# Antibody replacements against a Chitinophaga DUF4625 protein

The target was a DUF4625 domain-containing protein from Chitinophaga: MKRLIAIVLSAAIWVGCKKEDTTPAKPTAANIEIGTANEKKGYVGKDFHFNADVKAADKIDSVWIQIVQHSGNWQLVQGWAEYKGLRNTNVHKHFYIPTDAPTGSFDFYFRVKDQNGSLLEIKEPFTILEK

The starting antibody Fv, numbered sequentially along each chain, was: VH: EVQLQQSGPELVKPGASVKMSCKASGYTLTSSVMHWVKQKPGQGLEWIGYILLKSGTTKYNEKFKGKATLTSDKSSSTAYMELSSLTSEDSAVYYCARSRNLDYWGQGTLVTVSA VL: DIVMTQSPATLSVTPGDRVSLSCRASQSVDMQLHWYRQKSHESPRLLIKYVMFRASGIPSRFSGSGSGSDFTLSINSVEPEDVGVYYCQNNPGDTWTFGSGTKLEIK

Computed backbone of the complex, before any changes:
Amino acid sequence: MKRLIAIVLSAAIWVGCKKEDTTPAKPTAANIEIGTANEKKGYVGKDFHFNADVKAADKIDSVWIQIVQHSGNWQLVQGWAEYKGLRNTNVHKHFYIPTDAPTGSFDFYFRVKDQNGSLLEIKEPFTILEK
Amino acid sequence: EVQLQQSGPELVKPGASVKMSCKASGYTLTSSVMHWVKQKPGQGLEWIGYILLKSGTTKYNEKFKGKATLTSDKSSSTAYMELSSLTSEDSAVYYCARSRNLDYWGQGTLVTVSA
Amino acid sequence: DIVMTQSPATLSVTPGDRVSLSCRASQSVDMQLHWYRQKSHESPRLLIKYVMFRASGIPSRFSGSGSGSDFTLSINSVEPEDVGVYYCQNNPGDTWTFGSGTKLEIK
């Protein structure tokens, strides 16, 4: 069992008993920065910083973010094909917040789908401001 | 339900100007980017520009700078487009469409430029 | 400017056929690629946003795929009401650009 073997190599929380688990591991992310200093803000027409360290035992298929307006119909999806097939990578991207973006409250989604179809989804509050 | 109601057809002479409207209903002003799109008869779609109804901020396709002027009246939730110095190349249907993804479209305004 | 090339220009089909419509961008547009259908004498209607996400109310027979600069709209089983012109569109940055269109018609 893949999970049982990993457990044997893991920290003390698995001392002792084992049950077999055939469920594939989904991708994980760490060191997530949404905006400079993880402030979770973007500024209309200005550069925006995103960072995440991604691990995907079953290899990355696709990586994208989605920014969705709370009280409206504006959204943005940004995705990157260059990470396909990688098991460990740093996703460090800059892009401009579009000039058509409204100000206010949003949800920020970060998603990683692996080649086995498992999905990591991280959701955080997000604000777009005038600079 | 979202509705975009556009003004009726226009028959105009070369050199004149025309102003058309797009009245929005069924959603809030805070989500109010409005795009304009041109379609000549039997041809494809061409993006003109957008206006943010709340702020009046505009962005234009370079091809339409000087040709099209976008304005709005947020109290009536209405976007306007004026076309100036009309020629036969301006004969087309003009659509308004909302949001970044153009998820709802008006019925179109036919402009015919004829001597 | 990014040029969007659609093929074929016209596609004649029988109801029930599975069809694929191609859209190619002159450079990578990442996921900034969307699909619209325009029926005769009607306004365009959003079908697929961001390559693969169906818009609200769009039947499951429509799907999108692709990456980078090459994209496909698929119709699993064409119905008579699917007749119309299909446009792809990109909007990286602050510019909205439509493809040349594919006309779908019934034999």
């Amino acid at each position: 069992m893949k999970r049982l073997i990993a457990i044997v190599l893991s920290a003390a929380i698995w001392v002792g008993c084992k049950k077999e688990d055939t469920t594939p591991a989904k991708p994980t992310a760490a060191n997530i920065e949404i905006g400079t200093a993880n402030e979770k803000k973007g500024y209309v027409g200005k550069d925006f910083h995103f960072n995440a360290d991604v691990k995907a035992a079953d290899k990355i298929d696709s990586v994208w973010i989605q920014i969705v307006q709370h009280s409206g119909n504006w959204q943005l999806v940004q995705g990157w094909a260059e990470y396909k097939g990688l098991r460990n990578t740093n996703v460090h991207k800059h892009f401009y917040i579009p000039t058509d973006a409204p100000t206010g409250s949003f949800d920020f989604y970060f998603r990683v789908k692996d080649q086995n179809g498992s999905l990591l989804e991280i959701k955080e509050p997000f604000t777009i401001l005038e600079k | 339900e979202v509705q975009l109601q556009q003004s009726g057809p226009e028959l105009v002479k070369p050199g004149a100007s025309v102003k058309m409207s797009c009245k929005a209903s069924g959603y809030t002003l805070t989500s109010s980017v409005m795009h304009w799109v041109k379609q000549k008869p039997g041809q494809g779609l061409e993006w003109i520009g957008y206006i943010l109804l709340k702020s009046g901020t505009t962005k234009y396709n370079e091809k339409f700078k000087g040709k099209a002027t976008l304005t709005s009246d947020k109290s009536s939730s209405t976007a306007y487009m004026e076309l100036s110095s009309l020629t036969s190349e301006d004969s087309a249907v003009y659509y308004c469409a909302r949001s970044r993804n153009l998820d709802y479209w008006g019925q179109g305004t036919l402009v015919t430029v004829s001597a | 400017d990014i040029v969007m090339t659609q093929s074929p220009a016209t596609l004649s089909v029988t109801p029930g056929d599975r069809v694929s419509l191609s859209c190619r961008a002159s450079q990578s547009v990442d996921m900034q690629l969307h699909w619209y259908r325009q029926k005769s004498h009607e306004s365009p209607r959003l079908l697929i946003k961001y390559v693969m996400f169906r818009a609200s109310g769009i039947p499951s027979r429509f799907s999108g795929s692709g990456s980078g600069s090459d994209f496909t709209l698929s119709i699993n089983s064409v119905e008579p009401e699917d007749v119309g012109v299909y446009y792809c569109q990109n909007n990286p940055g602050d510019t909205w650009t439509f493809g040349s269109g594919t006309k779908l018609e019934i034999k």

All structures and effects on binding were computed from models of the interface, not measured.

## Light-chain Asp30Glu

Predicted affinity was higher with light-chain Asp30Glu, in CDR-L1. Aspartate had only grazed target Gly79, whereas glutamate also brushed Gln78 and Trp80. Its extra methylene probably gave the same charge more reach. This variant became the incumbent, the design on which further replacements were made.

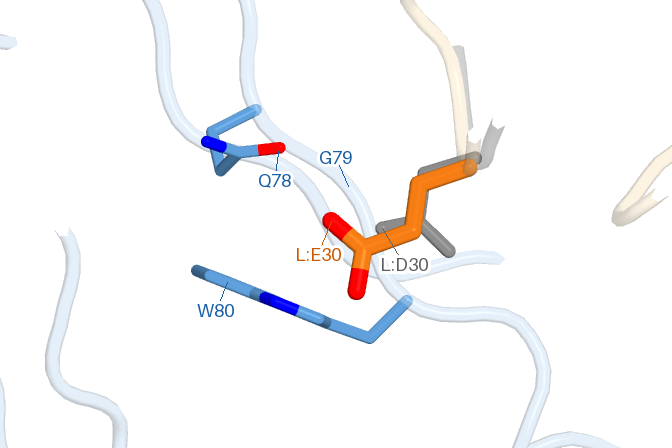
Light-chain Asp30Glu, with the old side chain gray, the new one orange, and target Gln78, Gly79 and Trp80 blue. These views use one predicted model apiece and draw its polar contacts as dashes; the text counts only contacts that most of the models share.

## Light-chain Glu30Trp

Light-chain Glu30Trp was predicted to be very harmful, so glutamate stayed. Tryptophan packed against target Trp80 and Glu82, where glutamate had made only glancing contacts. That added packing did not explain the loss.

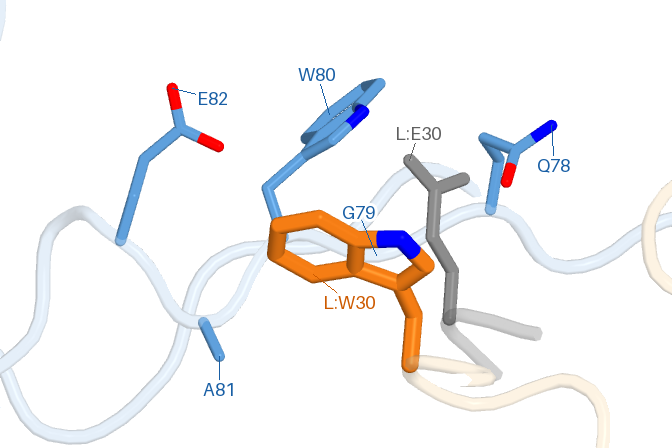
Light-chain Glu30Trp beside target residues Gln78 through Glu82.

## Heavy-chain Arg100Tyr

In CDR-H3, heavy-chain Arg100Tyr gave far lower predicted affinity and was discarded. Arginine had rested against target Trp74, Leu76 and Pro98 and formed a salt bridge with target Asp100. The variant could not be placed reliably, perhaps because neutral tyrosine could not supply that charge pairing.

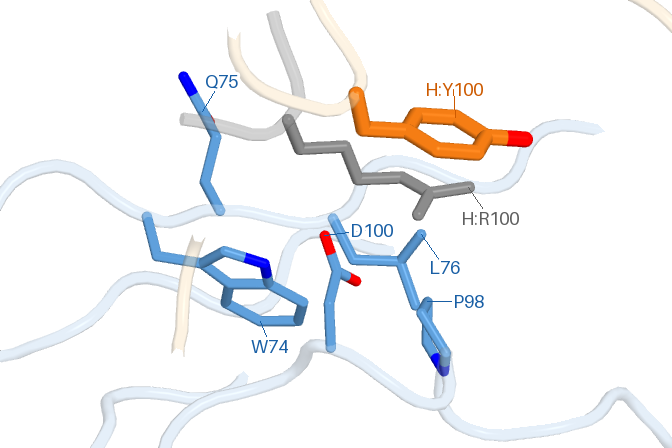
Heavy-chain Arg100Tyr with target Trp74, Leu76, Pro98 and Asp100.

## Heavy-chain Thr28Ile and light-chain Phe53Val

Together, heavy-chain Thr28Ile and light-chain Phe53Val were predicted to be strongly harmful, and neither was kept. In CDR-H1, isoleucine grazed target Ser71, where threonine had lacked a steady contact. In CDR-L2, valine lost phenylalanine's packing against target Trp64 and found no other partner. It may have been too short, though its effect was not isolated.

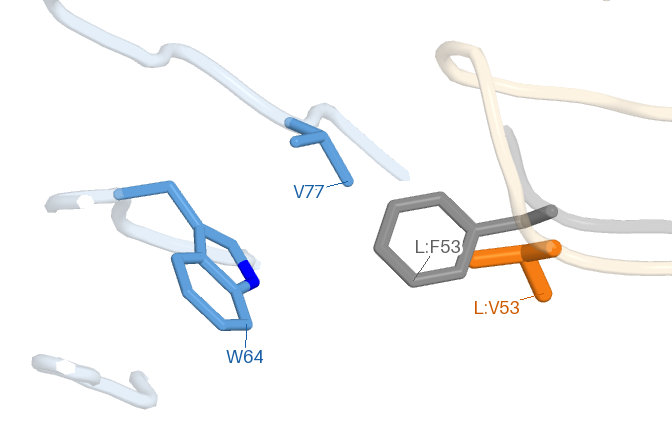
Light-chain Phe53Val with target Trp64 and Val77.

## Heavy-chain Arg100Asp

Predicted affinity fell sharply with heavy-chain Arg100Asp, and the incumbent stood. No dependable binding mode emerged. Aspartate lacked arginine's long packing surface and would presumably have repelled target Asp100, the former salt-bridge partner.

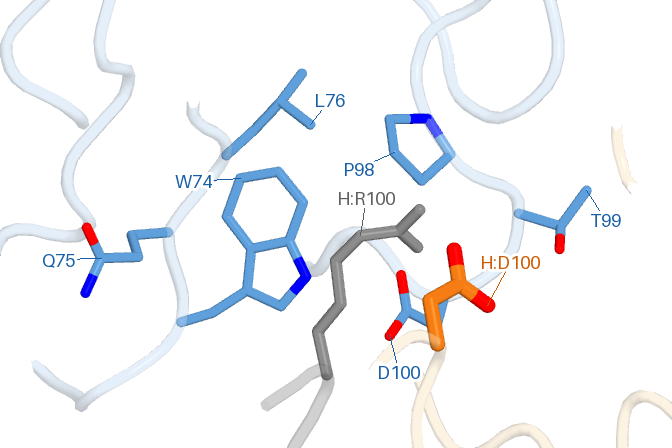
Heavy-chain Arg100Asp with target Trp74, Pro98, Thr99 and Asp100.

## Heavy-chain Arg100His

Heavy-chain Arg100His was predicted to be very harmful and was dropped. Histidine lay against target Trp74 and Asp100, but lacked the salt bridge and the contacts with Leu76 and Pro98. Light-chain Asp94 also lost its hydrogen bond to target Thr99. A shorter, mostly neutral ring apparently could not stand in for arginine.

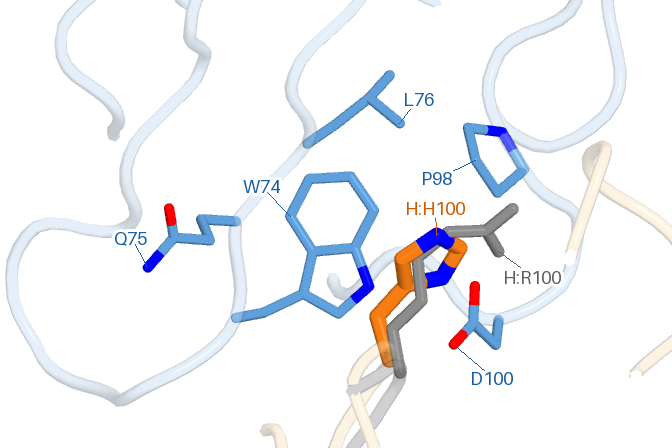
Heavy-chain Arg100His with target Trp74, Leu76, Pro98 and Asp100.

## Heavy-chain Tyr50His and light-chain Phe53Leu

The variant combining heavy-chain Tyr50His and light-chain Phe53Leu had higher predicted affinity and became the incumbent. In CDR-H2, histidine gave up tyrosine's hydrogen bond to target Thr99. Leucine traded phenylalanine's packing against target Trp64 for faint contacts with Gln66, Gln75 and Val77.

Elsewhere, light-chain Glu30 gained a backbone-to-backbone hydrogen bond with target Gly79. Heavy-chain Arg98 left target Asn73, and light-chain Gln32 lost its bond to the target Val77 backbone. These mixed changes did not clearly explain the gain, and neither replacement could be credited alone.

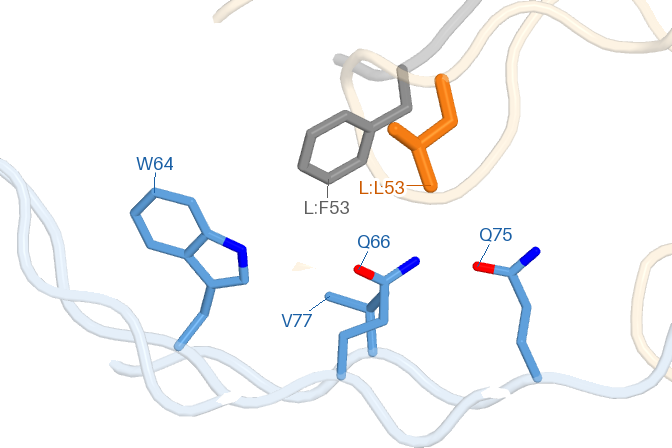
Light-chain Phe53Leu with target Trp64, Gln66, Gln75 and Val77.

## Heavy-chain Val33Ile and light-chain Tyr50Arg

Heavy-chain Val33Ile with light-chain Tyr50Arg lowered predicted affinity greatly, and both were rejected. The CDR-H1 valine had sat against target Asp100. The CDR-L2 tyrosine had covered the target strand from Gln75 to Val77 and hydrogen-bonded to the Gln75 backbone. The variant had no reliable placement, possibly through crowding by isoleucine, loss of the ring, or both.

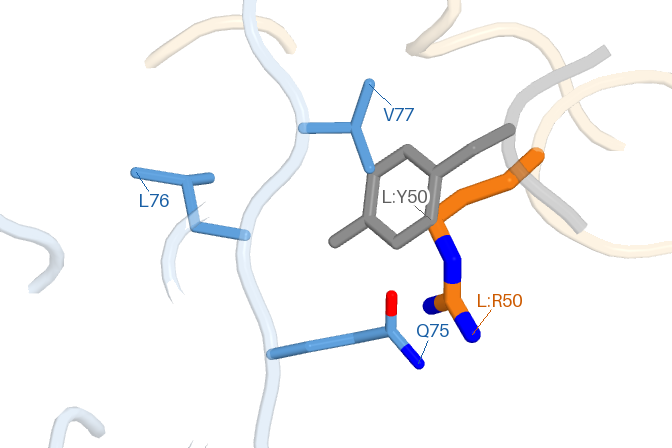
Light-chain Tyr50Arg with target Gln75, Leu76 and Val77.

## Light-chain Glu30Thr and Met31Thr

The neighbouring light-chain replacements Glu30Thr and Met31Thr were predicted to be severely harmful and were not retained. Glutamate had hydrogen-bonded with target Gln78 and Gly79, while methionine lay across Trp64, Val77 and Gly79. The variant's binding mode was uncertain. Two short, branched side chains may have lacked the necessary reach.

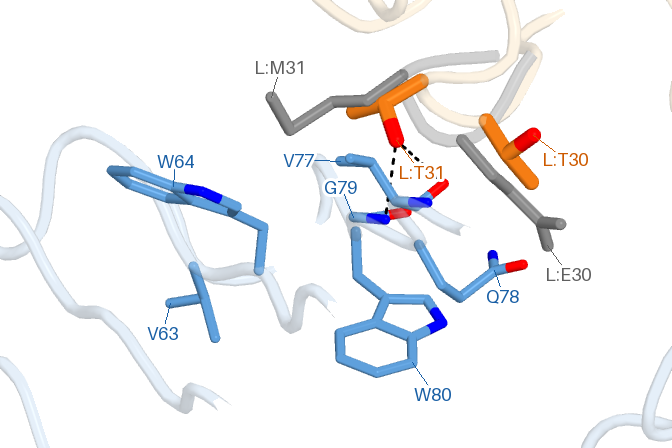
Light-chain Glu30Thr and Met31Thr with target Trp64, Val77, Gln78 and Gly79.

## Light-chain Lys49Tyr and Asp94Glu

Light-chain Lys49Tyr and Asp94Glu were jointly predicted to be helpful, and both entered the incumbent. The framework lysine had only brushed target Gln75, whereas tyrosine packed against it and added a hydrogen bond. In CDR-L3, the longer acid exchanged a marginal contact with target Thr99 for one with Pro98. Tyrosine's ring and hydroxyl seemed a plausible fit for glutamine's flat, polar amide, but the two contributions were not separated.

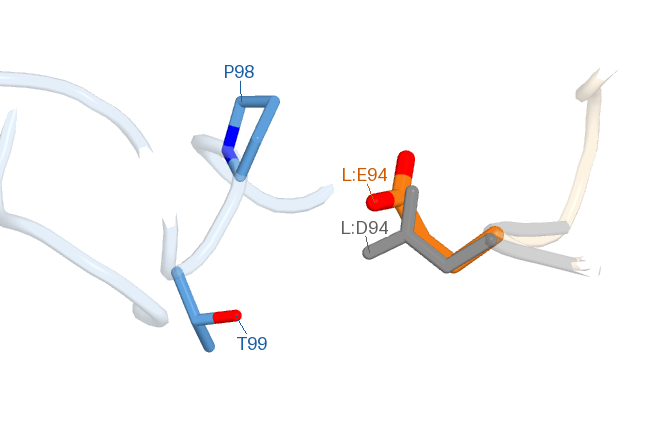
Light-chain Asp94Glu with target Pro98 and Thr99.

## Heavy-chain Arg100Lys and light-chain Gln32Arg

Predicted affinity was much lower with heavy-chain Arg100Lys and light-chain Gln32Arg, so the incumbent remained. Heavy-chain Arg100 had packed against target Trp74, Pro98 and Asp100 while forming its salt bridge. In CDR-L1, Gln32 had bonded to target Gln78 and, once again, the Val77 backbone. No convincing complex emerged for the variant. Lysine kept the charge without the flat guanidinium group, and arginine may have been too bulky for the glutamine's site; either could have mattered.

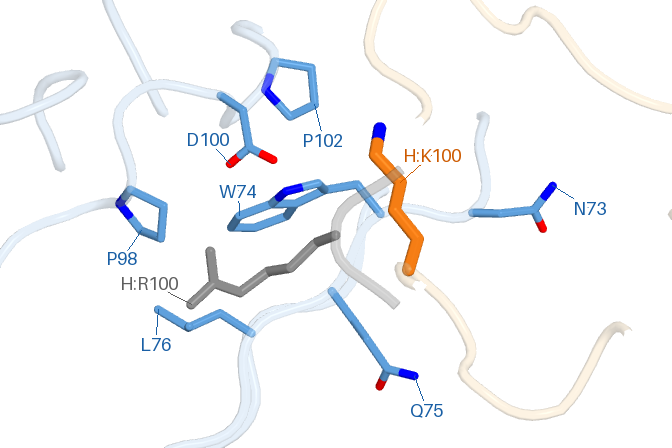
Heavy-chain Arg100Lys with target Asn73, Trp74, Pro98 and Asp100.

## Heavy-chain Lys54Tyr and light-chain Tyr50Gln

Pairing heavy-chain Lys54Tyr with light-chain Tyr50Gln was predicted to be very harmful, and the pair was discarded. The new CDR-H2 tyrosine bonded to the backbone of target Ala101, where lysine had lacked a stable partner. Glutamine kept only the Val77 contact along the target strand. Light-chain Glu94 gained packing with target Pro98 and hydrogen bonds to Thr99, while light-chain Glu30 lost its backbone bond to target Gly79. The new loop contacts apparently failed to offset a weaker hold on the strand.

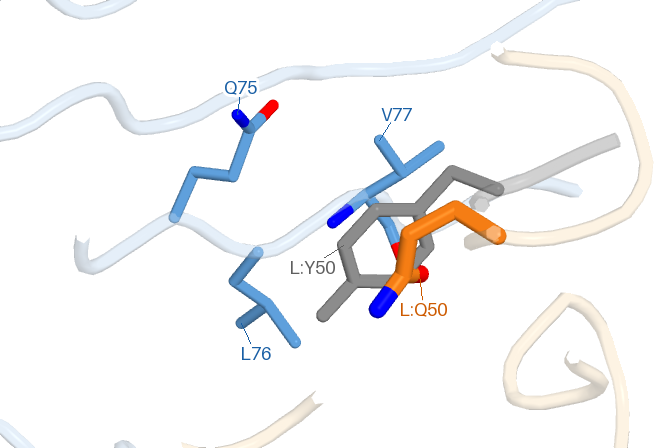
Light-chain Tyr50Gln with target Gln75, Leu76 and Val77.

## Heavy-chain Arg100Glu and light-chain Tyr49Phe

Heavy-chain Arg100Glu plus light-chain Tyr49Phe left predicted affinity far below that of the incumbent, which stayed. The variant could not be positioned with confidence. Glutamate reversed the charge facing target Asp100, and phenylalanine lacked the hydroxyl for bonding to target Gln75. Repulsion was a likely contributor, but the hydroxyl's own value remained unknown.

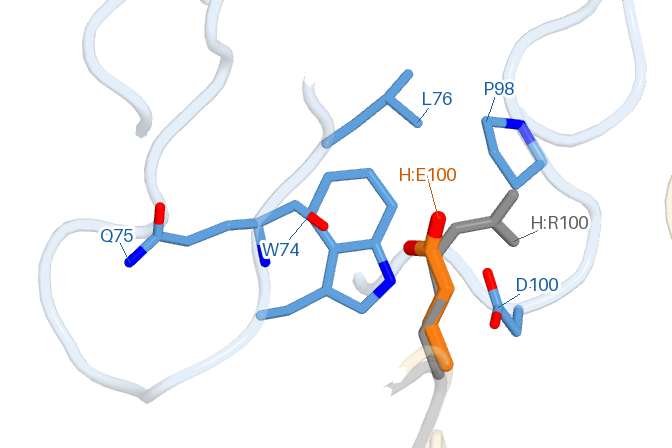
Heavy-chain Arg100Glu laid onto the earlier design's pose, with target Trp74, Pro98 and Asp100.

## Light-chain Tyr50Asp

On its own, light-chain Tyr50Asp was predicted to be highly harmful and was rejected. Aspartate touched target Val77 and bonded to its backbone, but abandoned Gln75 and Leu76, and the antibody shifted. Heavy-chain Val33 and Leu52 came off target Asp100, and heavy-chain Arg100 left target Trp74. New contacts, including heavy-chain Ser99 against target Asp100, did not compensate. The tyrosine therefore seemed to help position both chains.

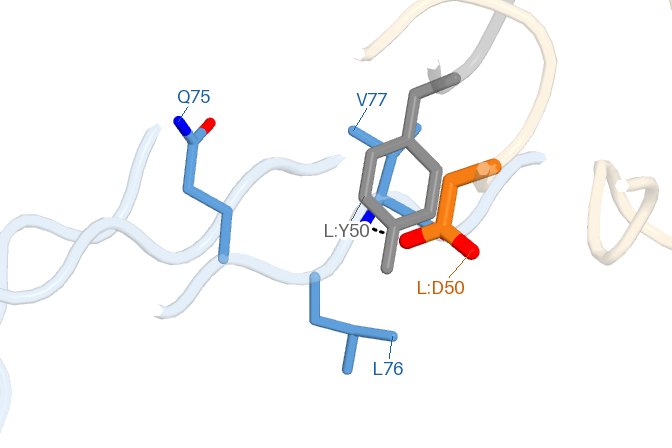
Light-chain Tyr50Asp with target Gln75, Leu76 and Val77.

## Heavy-chain Arg100Ile

Much lower predicted affinity followed heavy-chain Arg100Ile, so arginine stayed. Short, uncharged isoleucine made no lasting target contact. Heavy-chain Ser99 and Asn101 took up target Asp100 and Trp74, respectively, but apparently could not replace arginine's charge and reach. Other losses included the hydrogen bonds from heavy-chain Asp103 to target Asn73 and from light-chain Tyr50 to the target Gln75 backbone.

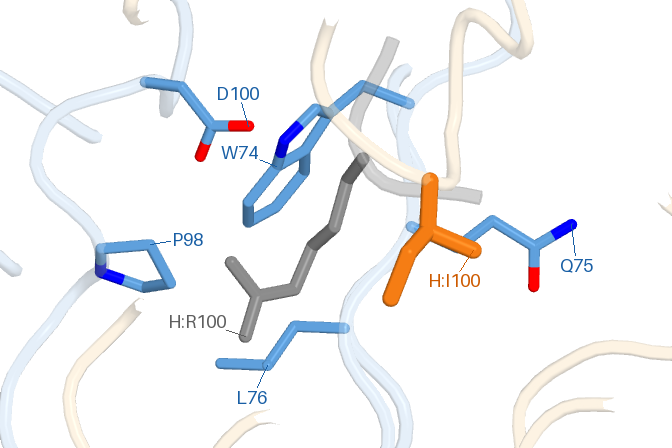
Heavy-chain Arg100Ile with target Trp74, Leu76, Pro98 and Asp100.

## Heavy-chain Ser31Arg and light-chain Tyr50Arg

Heavy-chain Ser31Arg and light-chain Tyr50Arg were predicted to be very harmful together, and neither was adopted. The CDR-H1 serine had merely grazed target Asp100, whereas the tyrosine had spanned target Gln75 to Val77. No trustworthy placement was found. Losing the tyrosine was the likelier cause, given the other variants at that position.

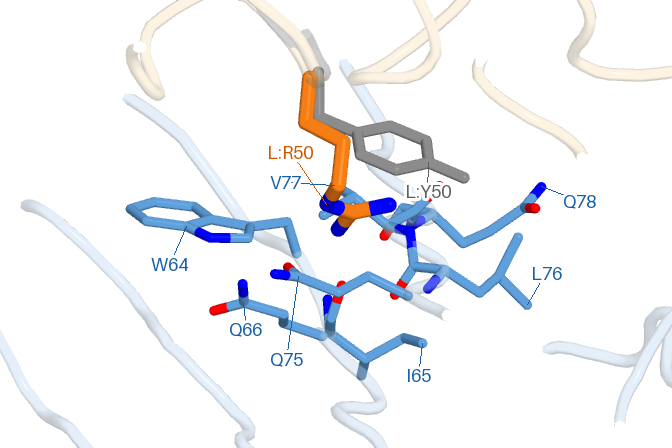
Light-chain Tyr50Arg laid onto the earlier design's pose, with target Trp64, Gln75, Leu76 and Val77.

## The resulting design and what the target favored

The best design carried heavy-chain Tyr50His and light-chain Asp30Glu, Lys49Tyr, Phe53Leu and Asp94Glu. Its interface was confidently modelled, and its predicted affinity was far higher than the starting antibody's.

Its sequence was: VH: EVQLQQSGPELVKPGASVKMSCKASGYTLTSSVMHWVKQKPGQGLEWIGHILLKSGTTKYNEKFKGKATLTSDKSSSTAYMELSSLTSEDSAVYYCARSRNLDYWGQGTLVTVSA VL: DIVMTQSPATLSVTPGDRVSLSCRASQSVEMQLHWYRQKSHESPRLLIYYVMLRASGIPSRFSGSGSGSDFTLSINSVEPEDVGVYYCQNNPGETWTFGSGTKLEIK

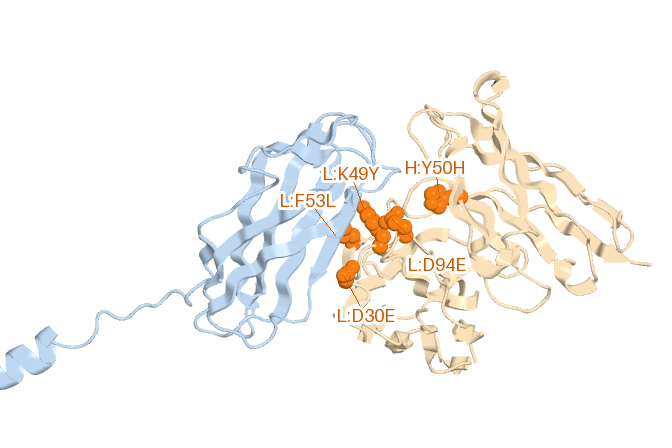
The whole final complex, with the target pale blue, the antibody pale orange and side chains that differ from the start as orange spheres.

The predictions favored two anchors. One was a long, positive arginine at heavy-chain position 100, paired with target Asp100 and packed against Trp74 and Pro98, with hydrophobic heavy-chain Val33 and Leu52 also meeting that aspartate. The other was tyrosine at light-chain position 50, offering a ring and a hydrogen bond to the target's Gln75 to Val77 strand.

Around these, the favored light chain had hydrogen-bonding Glu30, Gln32 and Tyr49 along the same stretch, and flexible, hydrophobic Met31 and Met52 against target Trp64, although much of that evidence came from paired replacements or contacts alone. The predictions argued against acidic or neutral residues at heavy-chain position 100, polar or charged substitutes for the light-chain Tyr50 ring, tryptophan at light-chain position 30, and trading either anchor for contacts elsewhere.